A binder for this site on a RidA family protein has to satisfy mixed chemistry: exposed strand and loop backbone that can form hydrogen bonds, hydrophobic side chains that are best shielded from water, and charged groups that are costly to bury without a partner.

Target sequence: MDQTLYLSGQVGLIPGTQKLIPGGIAEETRQTMDNIRQVLSAYSYELNDVVKCTVFLNDMKDFPAFNEAYKRYFQSGHLPARSTVGVSGLAMNAKVEVECFAAK

Starting minibinder: EERRFDGGVSIEIYRDGDETTYVFRFYDKDGKLLYYEVQLDDPDARTSRARLEAALEVLLEAEEVARERGAPDEARELVRELIRRVERLLQ

Computed backbone of the complex, before any changes:
């Protein structure tokens, strides 16, 4: 029986605050992925255990910059399955939200 | 390699060594790009059951979007072929 960990959607909040990191889509993506990595680590998971992510972008024009920052967090050939969709607004005016599912 | 289809889909296929990544983009009937993307590694690689199940979920979602948006039969057939391949690996 596989163990699974569902992570609710993460945005680029500065750790220990309720404040989005400034600097735009690339900075928000990096902070979002760092936040995901911290949650995974707290449960003894790592990014290599992530099998699926759903990405919500407030503006699909940000996809290339989002994707460049996002893919640096995963090894080539070990990217999770991913759906990316544009939405008309995210909490706290975030530019990106990422929801991931890990299994080992 | 990129494959473009009239009226609804572009498919990009990236090959890097043993790795193959499929990226599907879908458009609505008014031509507005719905930046819906499915990305998966080559299912023939020795990948875990959990990764295969996740890939299947994403592919089924993509097939539903392709159907709702009226994607060309050729693009839908590729998605269905990938679904069948993942389903065989899960047996």
């Amino acid at each position: 029986m596989d163990q699974t960990l569902y992570l609710s959607g993460q945005v680029g909040l500065i750790p220990g605050t309720q404040k989005l990191i400034p600097g735009g889509i690339a900075e928000e993506t990096r902070q979002t992925m760092d936040n995901i990595r911290q949650v995974l680590s707290a449960y003894s998971y790592e990014l290599n255990d992530v099998v699926k992510c759903t990405v919500f972008l407030n503006d699909m024009k940000d996809f290339p910059a989002f994707n460049e920052a996002y893919k640096r967090y995963f090894q080539s050939g070990h990217l999770p399955a991913r759906s990316t969709v544009g939405v008309s607004g995210l909490a706290m005016n975030a530019k990106v939200e990422v929801e991931c599912f890990a299994a080992k | 390699e990129e494959r473009r289809f009239d009226g609804g889909v572009s498919i990009e296929i990236y090959r890097d060594g043993d790795e193959t990544t499929y990226v599907f983009r879908f458009y609505d009937k008014d031509g507005k790009l719905l930046y819906y993307e499915v990305q998966l590694d080559d299912p023939d690689a020795r990948t875990s059951r959990a990764r295969l199940e996740a890939a299947l979920e994403v592919l089924l979602e993509a097939e539903e979007v392709a159907r709702e948006r009226g994607a060309p039969d050729e693009a839908r057939e590729l998605v269905r072929e990938l679904i069948r391949r993942v389903e065989r690996l899960l047996q």

All structures and binding effects here are computed, not measured. The 91-residue binder meets the target mainly through its third strand and first helix. Each candidate is made from the baseline, the best design so far, and compared with it. Edits are carried forward only where stated.

## Candidate 1

Q: What does V58E, in the binder's first helix, do?

A: Predicted affinity falls sharply. Val58 rests against the target's Lys52 and Ala81, and with glutamate no reliable complex is predicted. Burying a charge probably costs more than the nearby lysine can repay.

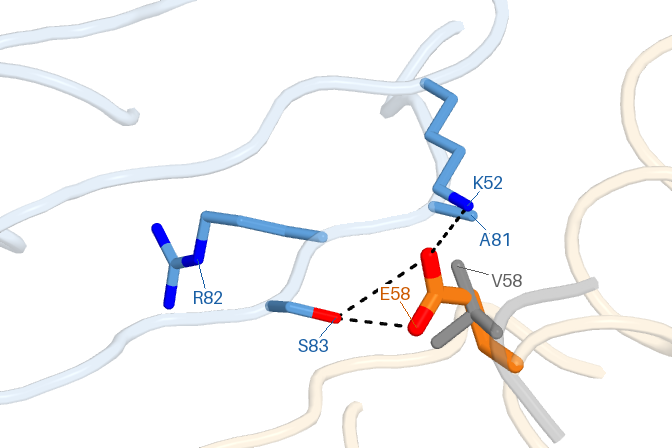
V58E, with the old side chain gray, the new one orange, and target Lys52, Ala81, Arg82 and Ser83 blue. Only one of the repeated predictions is pictured each time, with dashes for its possible hydrogen bonds; a bond that most other predictions lack is treated as absent in the text.

## Candidate 2

Q: How does Y36W+E61V, spanning the third strand and first helix, fare?

A: It ranks far lower. Both original residues meet target Ser83, Tyr36 by packing and Glu61 by a hydrogen bond. Tryptophan adds bulk and valine cannot make that bond, but the variant's placement is uncertain and neither edit can be blamed alone.

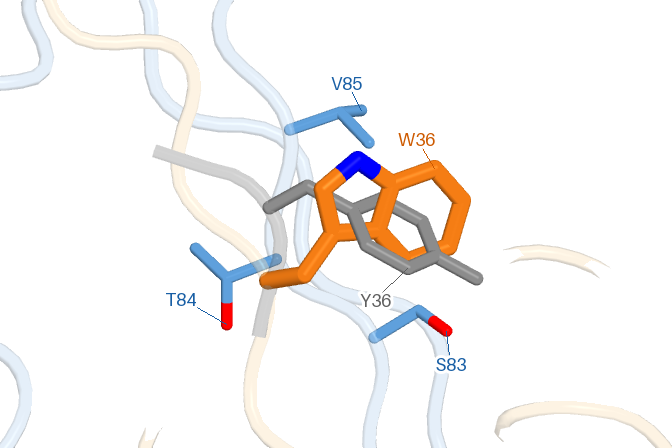
Y36W beside target Ser83, Thr84 and Val85.

## Candidate 3

Q: What follows from A54I in the first helix?

A: The calculation strongly disfavors it. Ala54 sits against target Val51, and the variant has no dependable binding mode. The gap seems too narrow for a branched side chain.

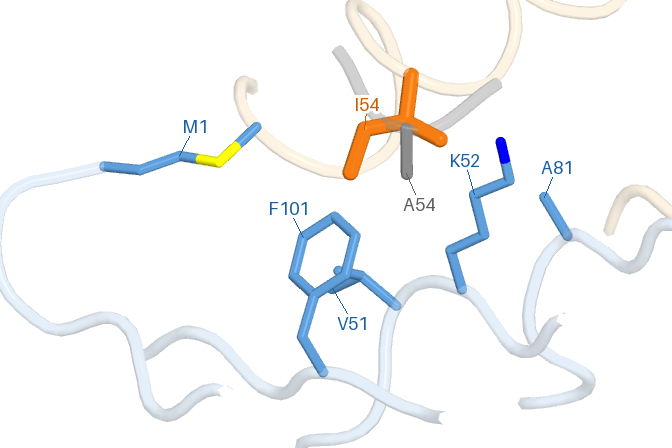
A54I near target Val51, Lys52, Ala81 and Phe101.

## Candidate 4

Q: And A54H, with a flat, polar ring?

A: This too is a much poorer predicted binder. The fit against target Val51 gives way to an uncertain complex. Two chemically different replacements faring alike suggests that size is the problem.

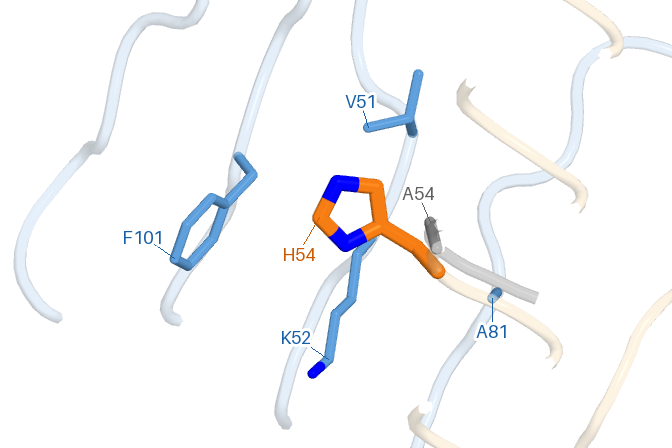
A54H near target Val51, Lys52, Ala81 and Phe101.

## Candidate 5

Q: How does the aromatic edit V58W compare?

A: It ranks far lower. Valine fits against target Lys52 and Ala81, whereas the tryptophan variant cannot be placed reliably. Hydrophobicity alone appears insufficient, and the large ring probably crowds the interface.

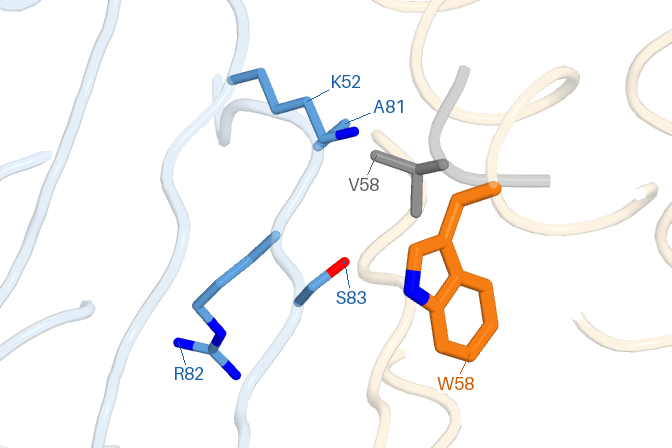
V58W with target Lys52, Ala81, Arg82 and Ser83.

## Candidate 6

Q: What is the effect of E57H in the same helix?

A: Predicted affinity falls. Glu57 forms a salt bridge with target Lys52, which histidine only grazes. Losing that polar partnership is the likely cost.

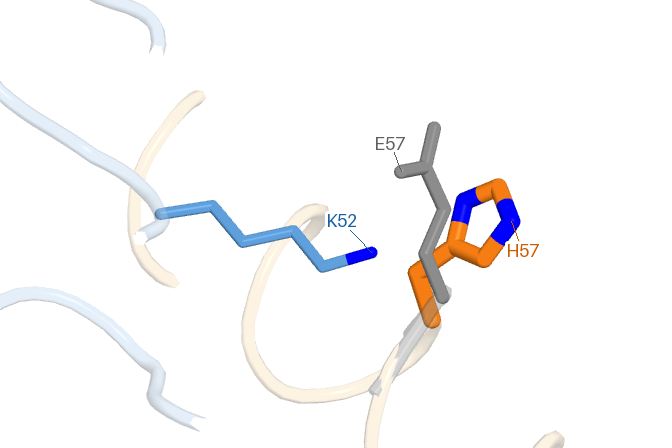
E57H beside target Lys52.

## Candidate 7

Q: What happens with Y35E in the third strand?

A: Predicted affinity rises greatly, and this becomes the baseline. Tyr35 lies against target Met60. Glu35 instead contacts target Phe63, forms a salt bridge with Arg82 and makes a backbone-to-backbone hydrogen bond with Thr84. Charge pairing plausibly helps seat the two strands together.

Elsewhere, binder Tyr14 and Glu37 gain polar contacts with target Lys71, while binder Arg51 loses its bond to target Asn48.

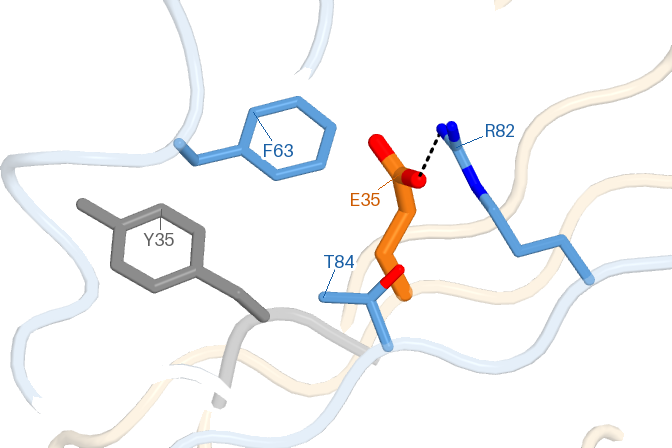
Y35E with target Phe63, Arg82 and Thr84, the old binder overlaid on the new pose.

## Candidate 8

Q: How does K32R+V38E, also in that strand, rank?

A: Far below the baseline. Lys32 only brushes target Gly86, Val87 and Ser88, and Val38 hardly reaches target Ala81, yet the variant yields no trustworthy complex. These faint contacts do not explain the drop or show which edit causes it.

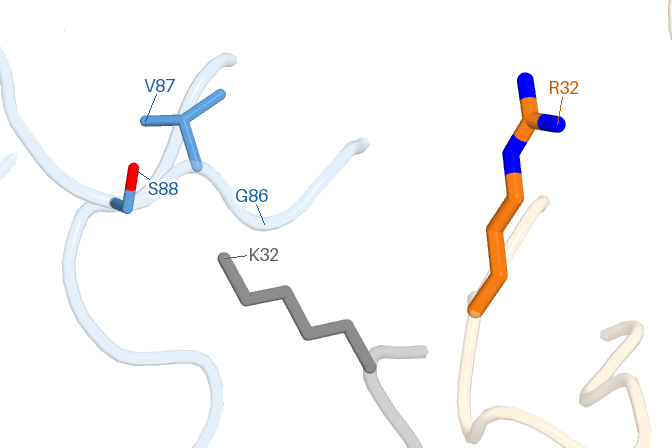
K32R near target Gly86, Val87 and Ser88, the variant overlaid on the earlier pose.

## Candidate 9

Q: What does the third-strand edit L33F do?

A: It is computed to be favorable and is kept. Leu33 touches target Met60, while phenylalanine reaches both Met60 and Phe63. Fuller coverage of this hydrophobic patch apparently outweighs the lost hydrogen bond between binder Tyr14 and target Lys71.

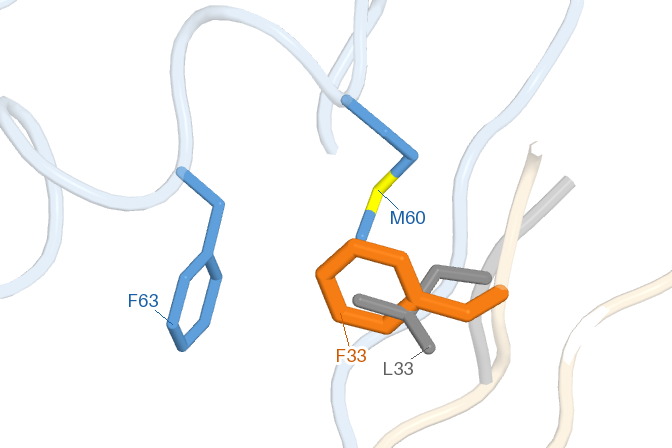
L33F with target Met60 and Phe63.

## Candidate 10

Q: Back in the helix, what comes of E57S?

A: Predicted affinity is about unchanged, so Glu57 stays. Serine replaces the salt bridge to target Lys52 with a hydrogen bond. Alongside E57H, tested on an earlier baseline, this suggests that a polar contact matters more than the charge itself.

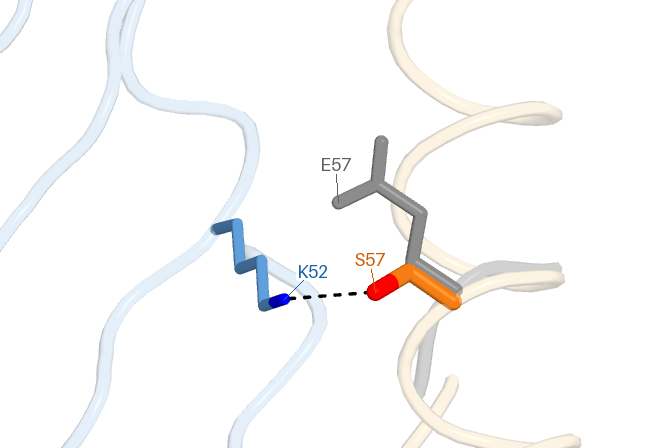
E57S beside target Lys52.

## Candidate 11

Q: How does E19V in the second strand fare?

A: It ranks about level with the baseline. Glu19 touches target Ser76 and Gly77 and hydrogen-bonds to both, while valine keeps only the packing against Gly77. Those bonds seem to add little, perhaps because water competes for them.

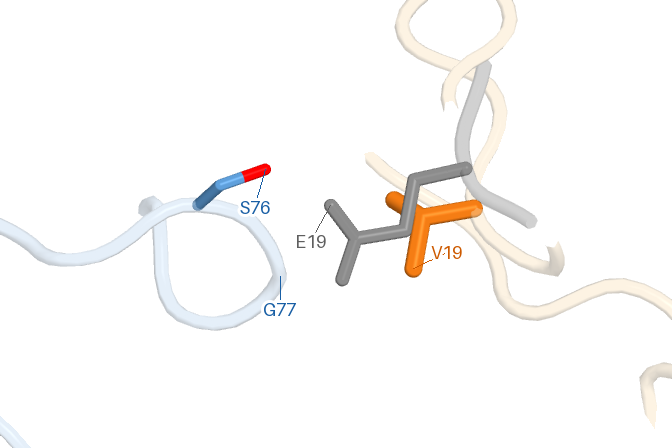
E19V with target Ser76 and Gly77.

## Candidate 12

Q: What about E19M+A50K, pairing that position with one in the first helix?

A: The calculation has no clear preference. Met19 retains only the contact with target Gly77. Ala50 scarcely meets target Val51 and Ala103, whereas lysine lies against Ala103 and forms a salt bridge with target Asp2. Other contacts shift too, with no evident net benefit.

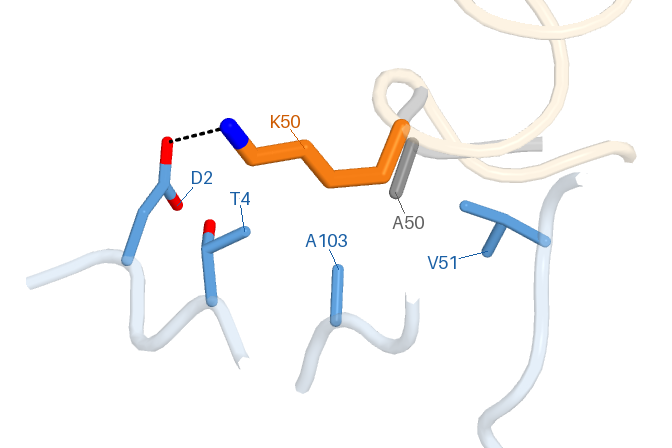
A50K among target Asp2, Thr4, Val51 and Ala103.

## Candidate 13

Q: What results from T21F in the second strand?

A: It is a poorer predicted binder. Phenylalanine presses against target Leu79, which threonine hardly reaches, but binder Gln39 loses its packing there, as does binder Glu37 with target Arg82. The ring may displace useful neighbors, a cost that new hydrogen bonds elsewhere seem not to offset.

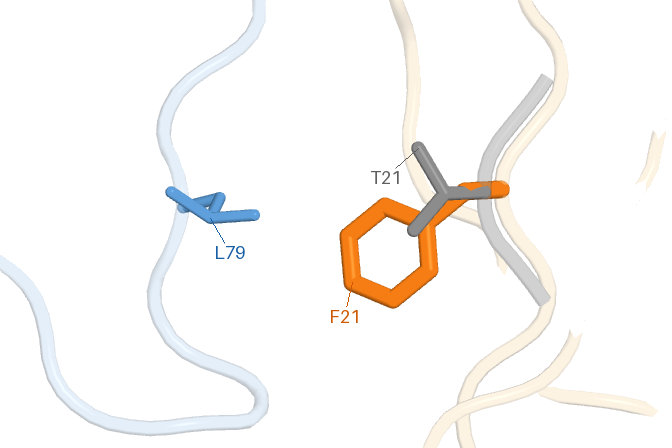
T21F beside target Leu79.

## Candidate 14

Q: Where does the neutral, polar pair E19Q+A50S rank?

A: Roughly alongside the baseline. Gln19 still touches target Gly77 but gives up glutamate's hydrogen bonds, while Ser50 gains one to target Asp2. Both binder positions appear tolerant, although opposing effects could cancel.

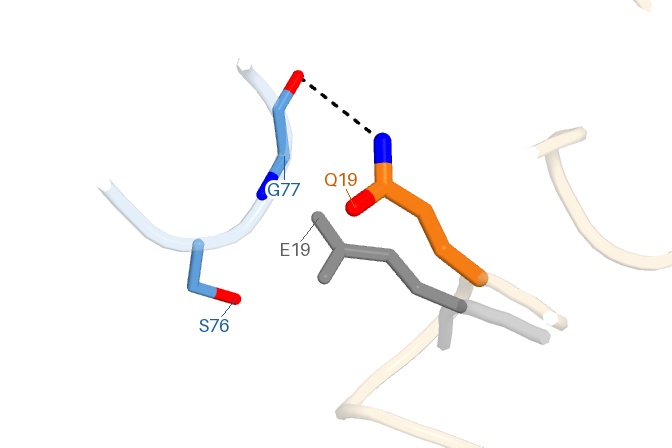
E19Q with target Ser76 and Gly77.

## Candidate 15

Q: What does E35W+Q39F do to the third strand's fit?

A: It is computed to be strongly unfavorable. Trp35 leans on target Thr84 but loses the backbone bond there, the Arg82 salt bridge and the Phe63 contact. Gln39 bonds to the backbone of target Gly77 and touches Leu79, whereas Phe39 finds no lasting partner. Binder Phe33 also leaves target Phe63. The lost polar contacts probably matter, though each edit's share is unknown.

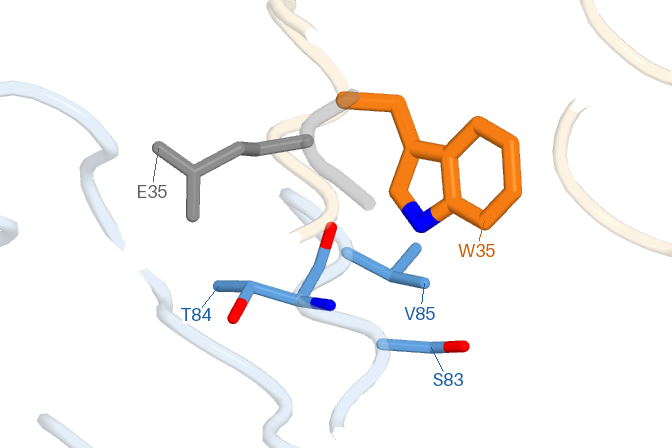
E35W with target Ser83, Thr84 and Val85, the old binder overlaid on the new pose.

## Candidate 16

Q: How does L34A+Q39E, on the same strand, compare?

A: It is favored by the calculation, and both edits are kept. Ala34 gives up most of leucine's contact with target Val85. Glu39 hydrogen-bonds to the target backbone at Gly77, His78 and Leu79, where glutamine bonds only to Gly77, and binder Arg51 gains a bond to target Val50. A carboxylate suits a loop's backbone NH groups, which may explain the gain, but neither edit is tested alone.

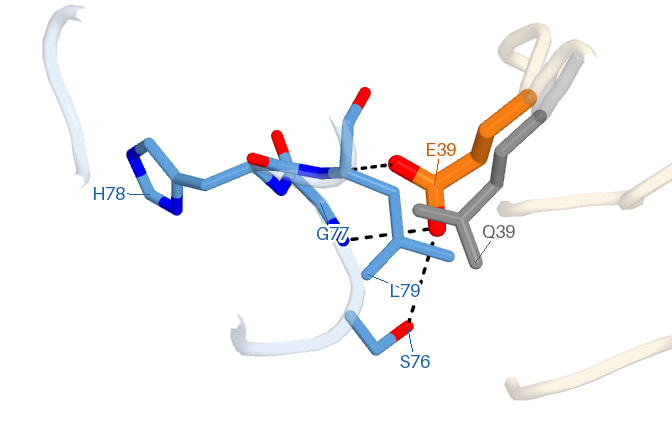
Q39E with target Ser76, Gly77, His78 and Leu79.

## What the predictions favor

The best design carries L33F+L34A+Y35E+Q39E and ranks far above the start, with a confidently predicted interface.

Final sequence: EERRFDGGVSIEIYRDGDETTYVFRFYDKDGKFAEYEVELDDPDARTSRARLEAALEVLLEAEEVARERGAPDEARELVRELIRRVERLLQ

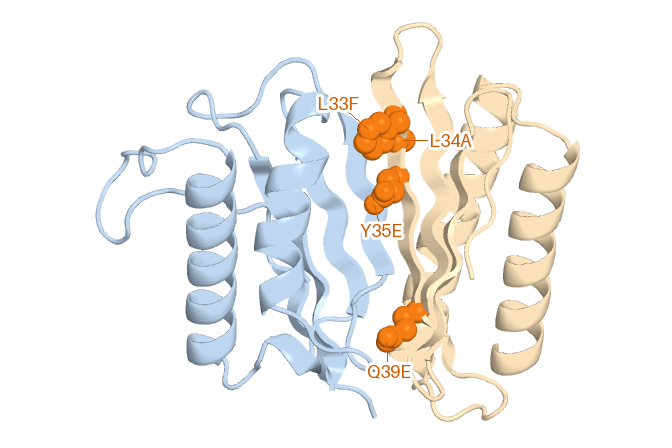
The final complex, with the target pale blue, the binder pale orange and the changed side chains as orange spheres.

The predictions favor an acidic third strand paired with the target's backbone. Binder Glu35 and Glu37 form salt bridges with target Arg82, and binder Glu39 engages the target loop from Gly77 to Leu79. An aromatic ring at binder position 33 covers target Met60 and Phe63, while binder Tyr36 rests on target Ser83.

In the first helix, they favor compact Ala54 and Val58 against target Val51, Lys52 and Ala81, with a polar partner for Lys52 at binder position 57. Binder Glu61 links target Lys52 and Ser83, and binder Arg51 bonds to the target backbone, though neither is tested individually.

Binder positions 19 and 50 appear permissive. The changes to avoid are added bulk at 21, 54 or 58, a negative charge at 58, histidine at 57 and, at least in combination, aromatic rings at 35 and 39.